# Fitting a minibinder to the small subunit of phosphomevalonate dehydratase

This site sets charge beside grease. Arginine-bearing strands lie next to a helix of small and medium hydrophobic residues, and a neighbouring helix presents threonines and tyrosines. The surface belongs to the phosphomevalonate dehydratase small subunit from the TACK group, and the problem is to match its mixed chemistry with a 75-residue minibinder.

Target sequence: MRLRCRRVVGGRGEGEAVVSKKPLSFLEGVDVKTGVIIDPELEAVGETVSGKVLVFPWCRGSTVGTYAIYGLASNGVAPSAMVCVEADIVSAVGCAMAGIPLVHRVERNPLTVIRSGDYVVVDADRGVVEVMSRRLGKRSRRL

Starting binder: MEEFLKELEKLYKEVLKNKDFQEKILLKALRKVHKYFQKGLKDAFENGEDVDLSDHPEIFSFLREFYKALHKDRR

All structures and outcomes here come from computational prediction, and none from an assay. Substitutions are always in the binder, and each variant is built on and compared with the running best, initially the starting design.

## The binder's helices and connecting loop

The first variant combines Leu30Ile and Gln38Lys, and predicted binding is about unchanged. Leu30 has no steady contact, whereas Ile30 rests against target Thr66 and Tyr67. Lys38 only grazes target Ile89, against which Gln38 packs. The pose shifts, bringing binder Leu26 and Leu27 onto target Tyr67 while binder Phe37 and Phe45 lose contacts. Gains and losses may cancel, and the starting design stays.

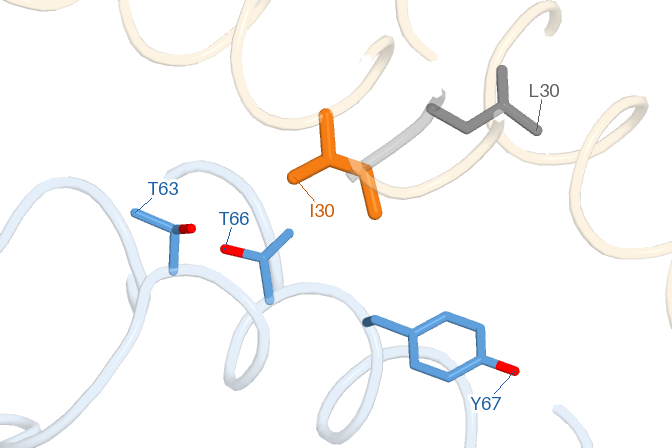
Leu30Ile near target Thr63, Thr66 and Tyr67 (blue), with the old side chain (gray) overlaid on the pose of the new (orange). Only one of the repeated predictions is pictured each time, with dashes for its possible hydrogen bonds; the discussion ignores those that don't recur across predictions.

With Val51Arg and Arg64Tyr, predicted affinity falls sharply. The variant cannot be placed with confidence, so only the old contacts offer clues. Arg64 lies against target Tyr70 and Met97 and hydrogen-bonds to the Met97 backbone, which tyrosine may be unable to reach. Val51 sits near target Arg7, where another arginine could be repelled.

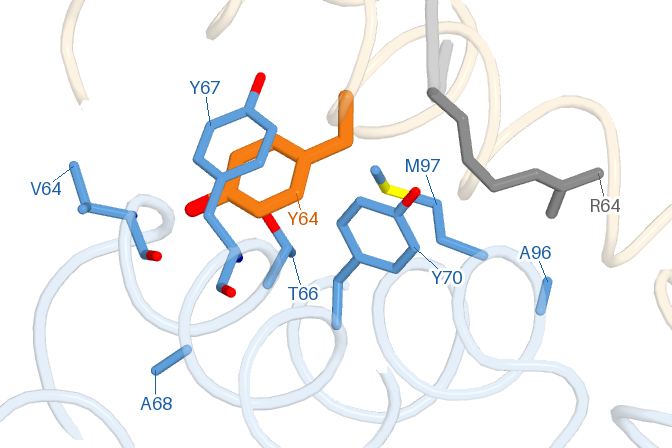
Arg64Tyr, overlaid on the earlier pose, near target Tyr67, Tyr70 and Met97.

Gln38Glu with Asp52Asn underperforms badly in silico and yields no reliable pose. Asparagine cannot keep the salt bridge from Asp52 to target Arg7, and glutamate would bring a charge beside hydrophobic target Ile89. Either could account for the loss.

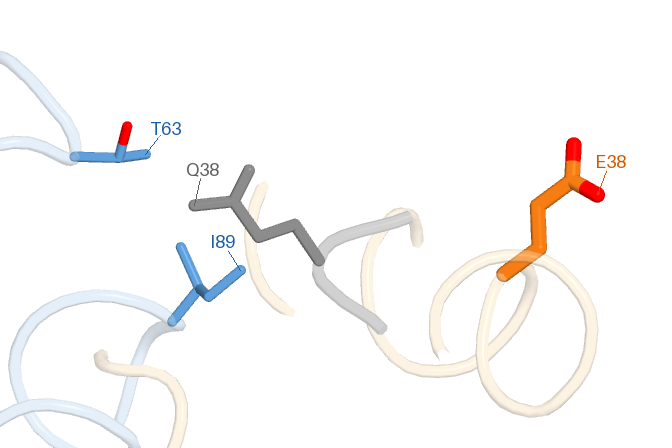
Gln38Glu, overlaid on the earlier pose, beside target Thr63 and Ile89.

Phe37Tyr and Lys42Trp together are predicted to impair binding severely, leaving the placement uncertain. Phe37 lies against target Val93, which offers no side-chain partner for an added hydroxyl. Lys42 only brushes target Ile89, and a bulky indole may fit poorly there.

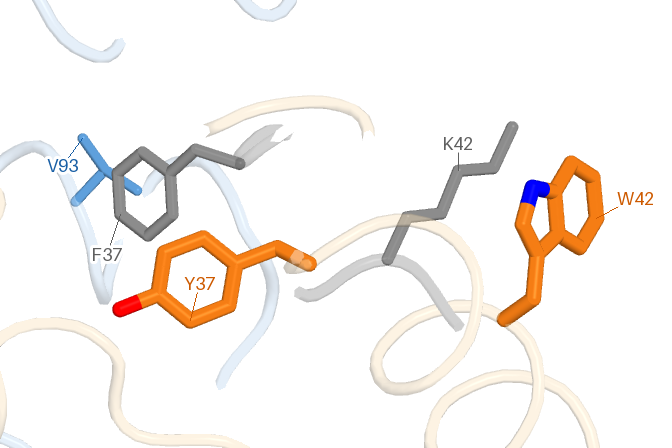
Phe37Tyr and Lys42Trp, overlaid on the earlier pose, with target Val93.

For Arg64Lys with Arg74Tyr, predicted binding is weaker, and no dependable pose emerges. Binder Arg74 has no steady contact, so suspicion falls on position 64. Lysine keeps the charge but lacks the flat guanidinium group that may suit target Tyr70 and the Met97 backbone.

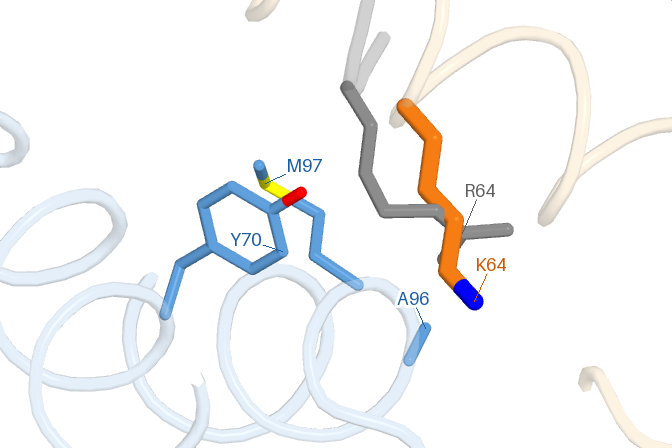
Arg64Lys with target Tyr70, Ala96 and Met97.

The variant carrying Leu53Phe and Ser54Glu is predicted to bind far worse, and its pose is unresolved. Leu53 pairs its backbone with target Val8 and sets its side chain against target Ala92, where a ring may be too large. Ser54 hydrogen-bonds to target Arg7 and the Gly10 backbone, a close arrangement that the longer glutamate could disturb.

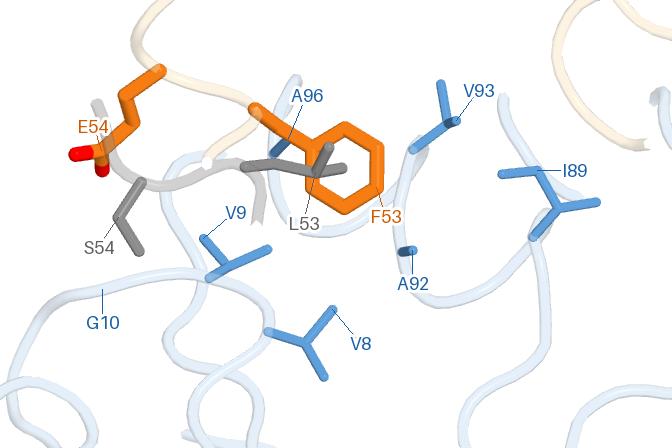
Leu53Phe and Ser54Glu among target Val8, Gly10, Ala92 and Val93.

Predicted affinity drops steeply with Phe45Tyr and Tyr67His. No trustworthy pose results, but both substitutions make a contacting ring more polar. Binder Phe45 covers target Ala87, Asp88, Ile89 and Ala92, where a hydroxyl may be costly to bury. Binder Tyr67 meets target Tyr67 and Tyr70, and the smaller histidine probably covers them less well.

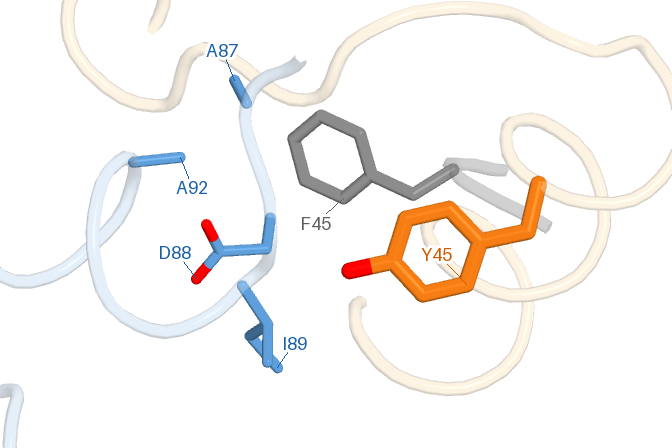
Phe45Tyr, overlaid on the earlier pose, with target Ala87, Asp88, Ile89 and Ala92.

Phe37Tyr, now paired with Leu63Ile, underperforms by a wide margin in silico, without a settled pose. Binder Leu63 touches target Met97, and branching nearer the backbone could spoil that fit. Both variants containing Tyr37 fare poorly, which suggests that its hydroxyl is unwelcome near target Val93, though neither isolates it. The starting design is still the running best.

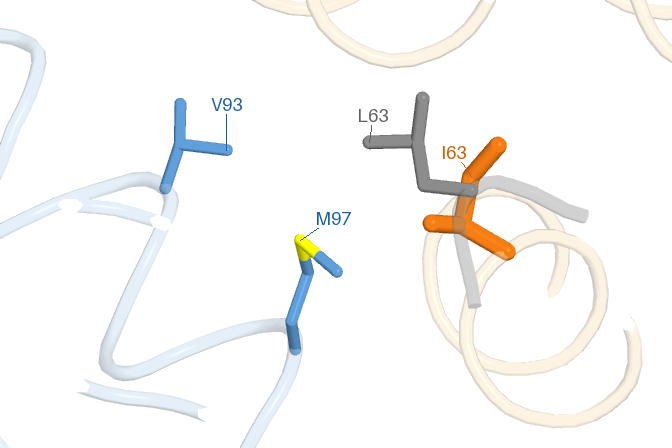
Leu63Ile beside target Val93 and Met97.

## The target's threonines and arginines

His34Gln with Gly48Asp is predicted to improve binding, and both substitutions enter the running best. His34 hydrogen-bonds to target Tyr67, whereas Gln34 bonds to target Thr66 and the Thr63 backbone and leans on target Ile89. Position 48 trades a backbone hydrogen bond to target Arg105 for one to target Arg6, and its new carboxylate forms a salt bridge with Arg6.

The pose shifts as well. Binder Leu26 and Leu30 reach target Tyr67, while binder Phe37 leaves target Val93 and binder Phe45 leaves target Asp88 and Ala92. New polar links at separate parts of the site plausibly favor this placement, but their contributions cannot be separated.

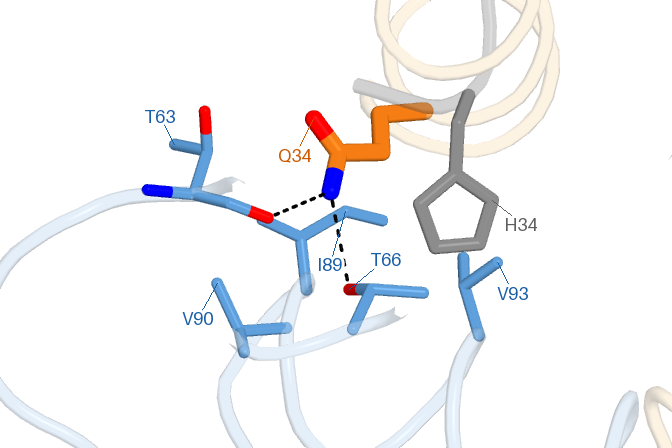
His34Gln near target Thr63, Thr66 and Ile89, with the old binder overlaid on the new pose.

## The hydrophobic centre and its rim

Leu53Gly with Phe60Tyr makes predicted binding much weaker, with no clear placement. In the running best, Leu53 covers target Ala92, Val93 and Ala96, and Phe60 covers target Val93, Ala96 and Met97. Glycine removes part of that cover and may loosen the loop, while tyrosine brings a hydroxyl to a nonpolar patch.

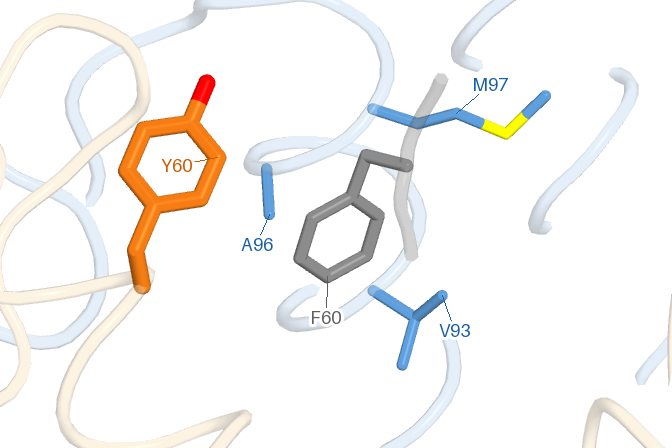
Phe60Tyr, overlaid on the earlier pose, against target Val93, Ala96 and Met97.

Combining Phe45Trp and Asp50Asn lowers predicted affinity greatly and leaves the pose in doubt. Phe45 now nestles among target Val8, Ala87, His104 and Arg105, a space that tryptophan may overfill. Asp50 forms a salt bridge with target Arg6, which a neutral amide cannot preserve.

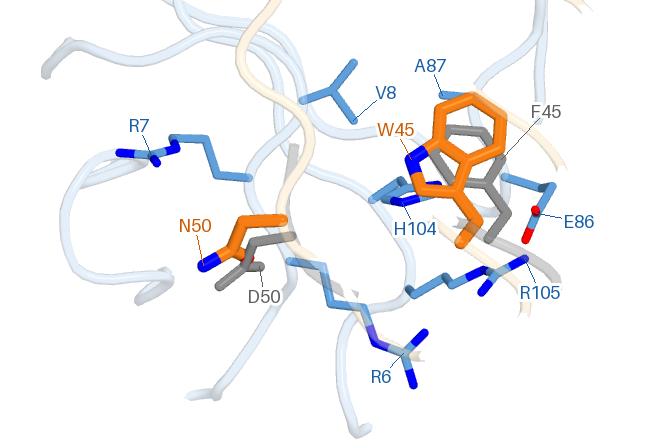
Phe45Trp and Asp50Asn with target Arg6, Val8, Ala87, His104 and Arg105.

Glu46Gln with Leu70Val outperforms the running best in silico and replaces it. Glu46 only skims target Arg105, and neither new side chain makes a steady contact, so direct contacts do not explain the gain. Elsewhere, binder Glu23 gains a hydrogen bond and packing with target Tyr67, and binder Leu26 exchanges its backbone bond to that residue for packing. Binder Leu30 and Leu63 lose touch with target Thr66 and Tyr67, respectively.

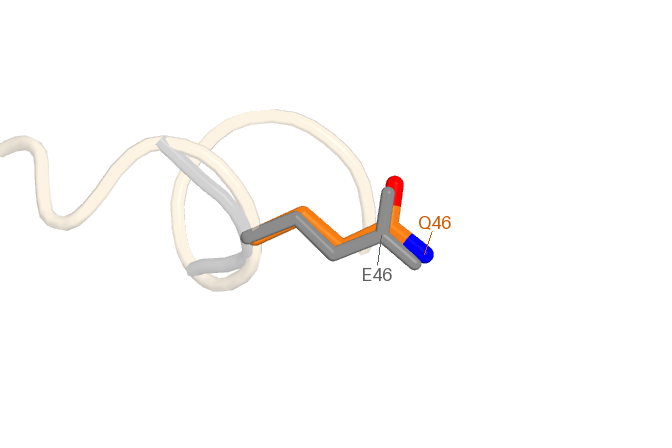
Glu46Gln, with no target residue close enough to be drawn.

Leu30Ile and Val51Ile leave predicted affinity about level, and the pair is not kept. Ile30 retains contact with target Tyr67 but swaps target Met97 for Thr66. Ile51 still lies against target Val8 and now pairs its backbone with both Arg7 and Val8. Binder Asp52 also gains a salt bridge to target Arg7, yet these additions bring no clear benefit.

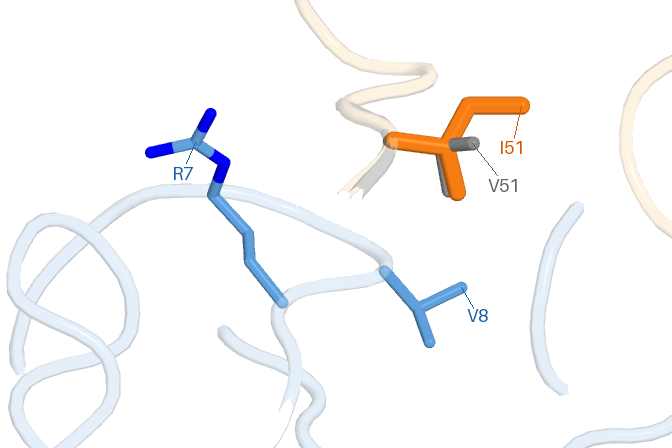
Val51Ile alongside target Arg7 and Val8.

Leu41Met plus Phe60Asp is predicted to bind far worse, and no credible pose is found. Aspartate would put a charge where the phenyl ring covers target Val93, Ala96 and Met97, probably at a high cost in lost hydration. Methionine may also fit target Ile89 less well than Leu41 does.

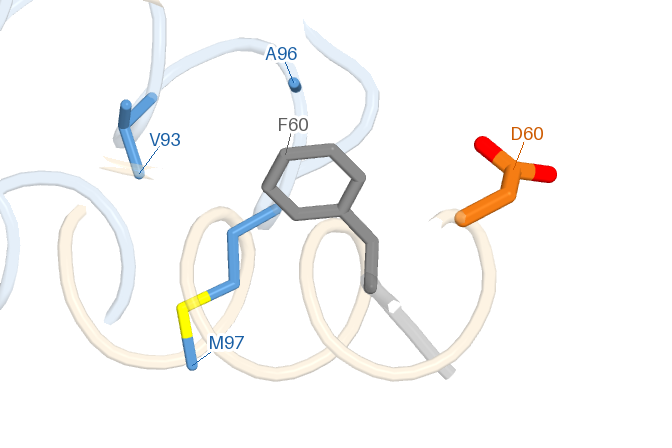
Phe60Asp, overlaid on the earlier pose, facing target Val93, Ala96 and Met97.

## The strand edge and the helical flank

With Gln34Asn and Asp48Glu, predicted binding is far weaker. Gln34 reaches target Thr63, Thr66, Ile89 and Val93, but the shorter Asn34 holds no steady contact. Asp48 bridges target Arg6 and Arg105, while the longer Glu48 scarcely meets Arg105. The pose shifts, and binder Glu23 and Leu26 come away from target Tyr67. Both functional groups are conserved, so side-chain length appears to matter at one or both positions.

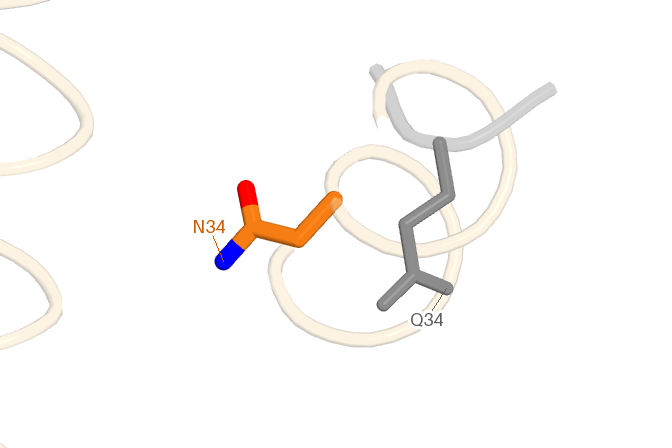
Gln34Asn, with the old binder overlaid on the new pose and no target residue near enough to draw.

Leu53Asn with Phe60Tyr underperforms heavily in silico and cannot be positioned reliably. Both substitutions add polarity over target Val93 and Ala96, which the original side chains cover with hydrocarbon. This echoes the Gly53 variant, but since both contain Tyr60, the role of position 53 remains unproven.

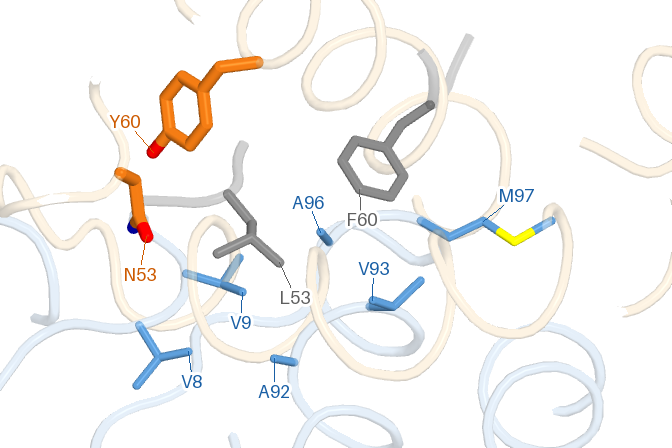
Leu53Asn and Phe60Tyr, overlaid on the earlier pose, near target Val8, Ala92, Val93, Ala96 and Met97.

Val33Gln and Ser54Tyr bring a large fall in predicted affinity, with no firm pose. Val33 makes only glancing contact with target Val93, as Ser54 now does with target Val9, Gly10 and Ala96. Such light contacts explain little, although tyrosine might crowd the strand or glutamine might disturb the binder's own packing.

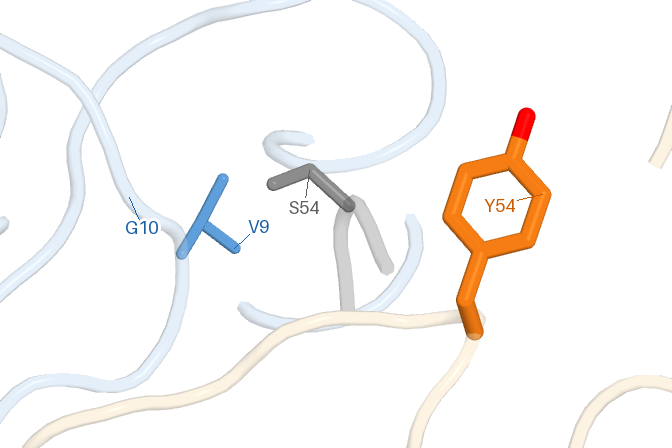
Ser54Tyr, overlaid on the earlier pose, beside target Val9 and Gly10.

Asp48Asn with Leu53Ile is predicted to bind about as well as the running best, which stays. Asn48 gives up the salt bridges but hydrogen-bonds to target Arg6 and lies against it, so a charge here seems dispensable in this pairing. Ile53 preserves the backbone bond to target Val8 and leucine's hydrophobic contacts, and adds target Val9. An aliphatic side chain of the same size appears to be tolerated.

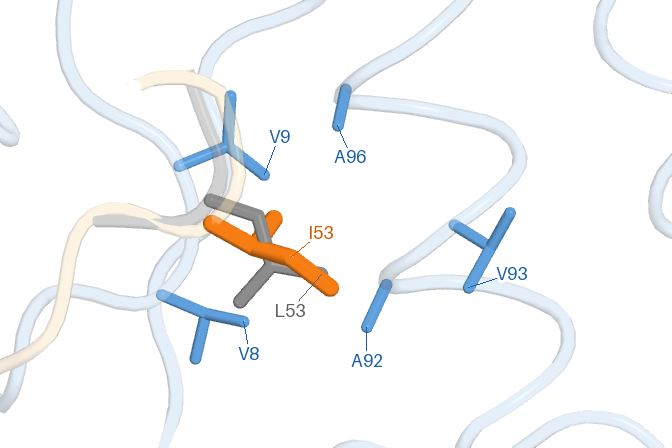
Leu53Ile among target Val8, Val9, Ala92, Val93 and Ala96.

Predicted affinity rises with Leu30Ile and Ala69Glu, and both are carried forward. Position 30 again moves from target Tyr67 and Met97 to Thr66 and Tyr67, while position 69 has no steady contact before or after. Ile30 gives no clear gain in its earlier pairings, so Glu69 or the combination may be responsible, perhaps through an effect on the binder's own helix. The contacts do not settle this.

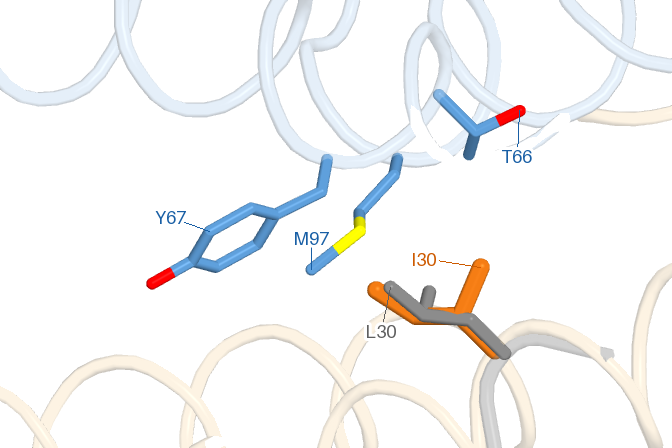
Leu30Ile with target Thr66, Tyr67 and Met97.

## The whole interface

This last variant is the overall best. It carries Leu30Ile, His34Gln, Glu46Gln, Gly48Asp, Ala69Glu and Leu70Val, has a confidently modelled interface, and is predicted to bind far better than the starting design.

Final binder: MEEFLKELEKLYKEVLKNKDFQEKILLKAIRKVQKYFQKGLKDAFQNDEDVDLSDHPEIFSFLREFYKEVHKDRR

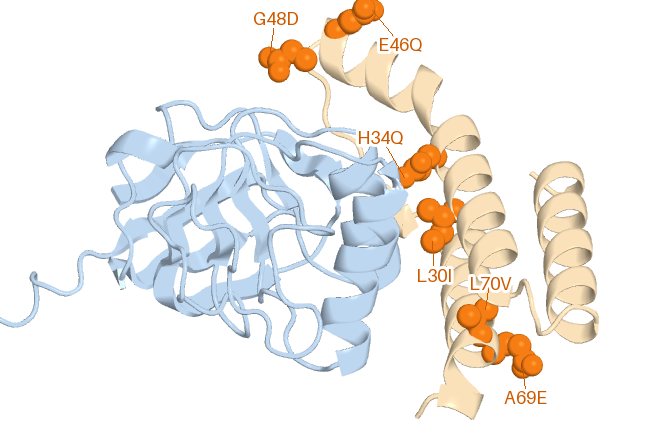
The final complex, with the target pale blue, the binder pale orange and the side chains that differ from the start as orange spheres.

At the centre, the predictions favor nonpolar cover for target Ala92, Val93, Ala96 and Met97, supplied by leucine or isoleucine at binder position 53, Phe60 and Leu63. Binder Leu41 extends this cover to target Ile89, and binder Phe45 fits among target Val8, Ala87, His104 and Arg105.

Along the strand, they favor backbone pairing from binder positions 51 and 53, with acidic or hydrogen-bonding partners for the target's arginines: aspartate or asparagine at binder position 48, and aspartates at 50 and 52. Binder Asp52 does lie close to the like charge of target Asp125, a possible liability.

On the helical flank, they favor glutamine at binder position 34, long enough to reach target Thr63 and Thr66. Binder Glu23, Leu26, Leu27, Ile30, Tyr67 and His71 surround target Tyr67 with packing and hydrogen bonds, while binder Arg64 links target Tyr70 and the Met97 backbone.

Because the substitutions come in pairs, warnings about single positions are inferences. The predictions argue against hydroxyls on binder Phe37, Phe45 and Phe60, polar or charged groups over the hydrophobic centre, larger rings at binder positions 45, 53 and 54, and replacing binder Arg64. They also caution against seemingly conservative substitutions that change how far a polar side chain reaches.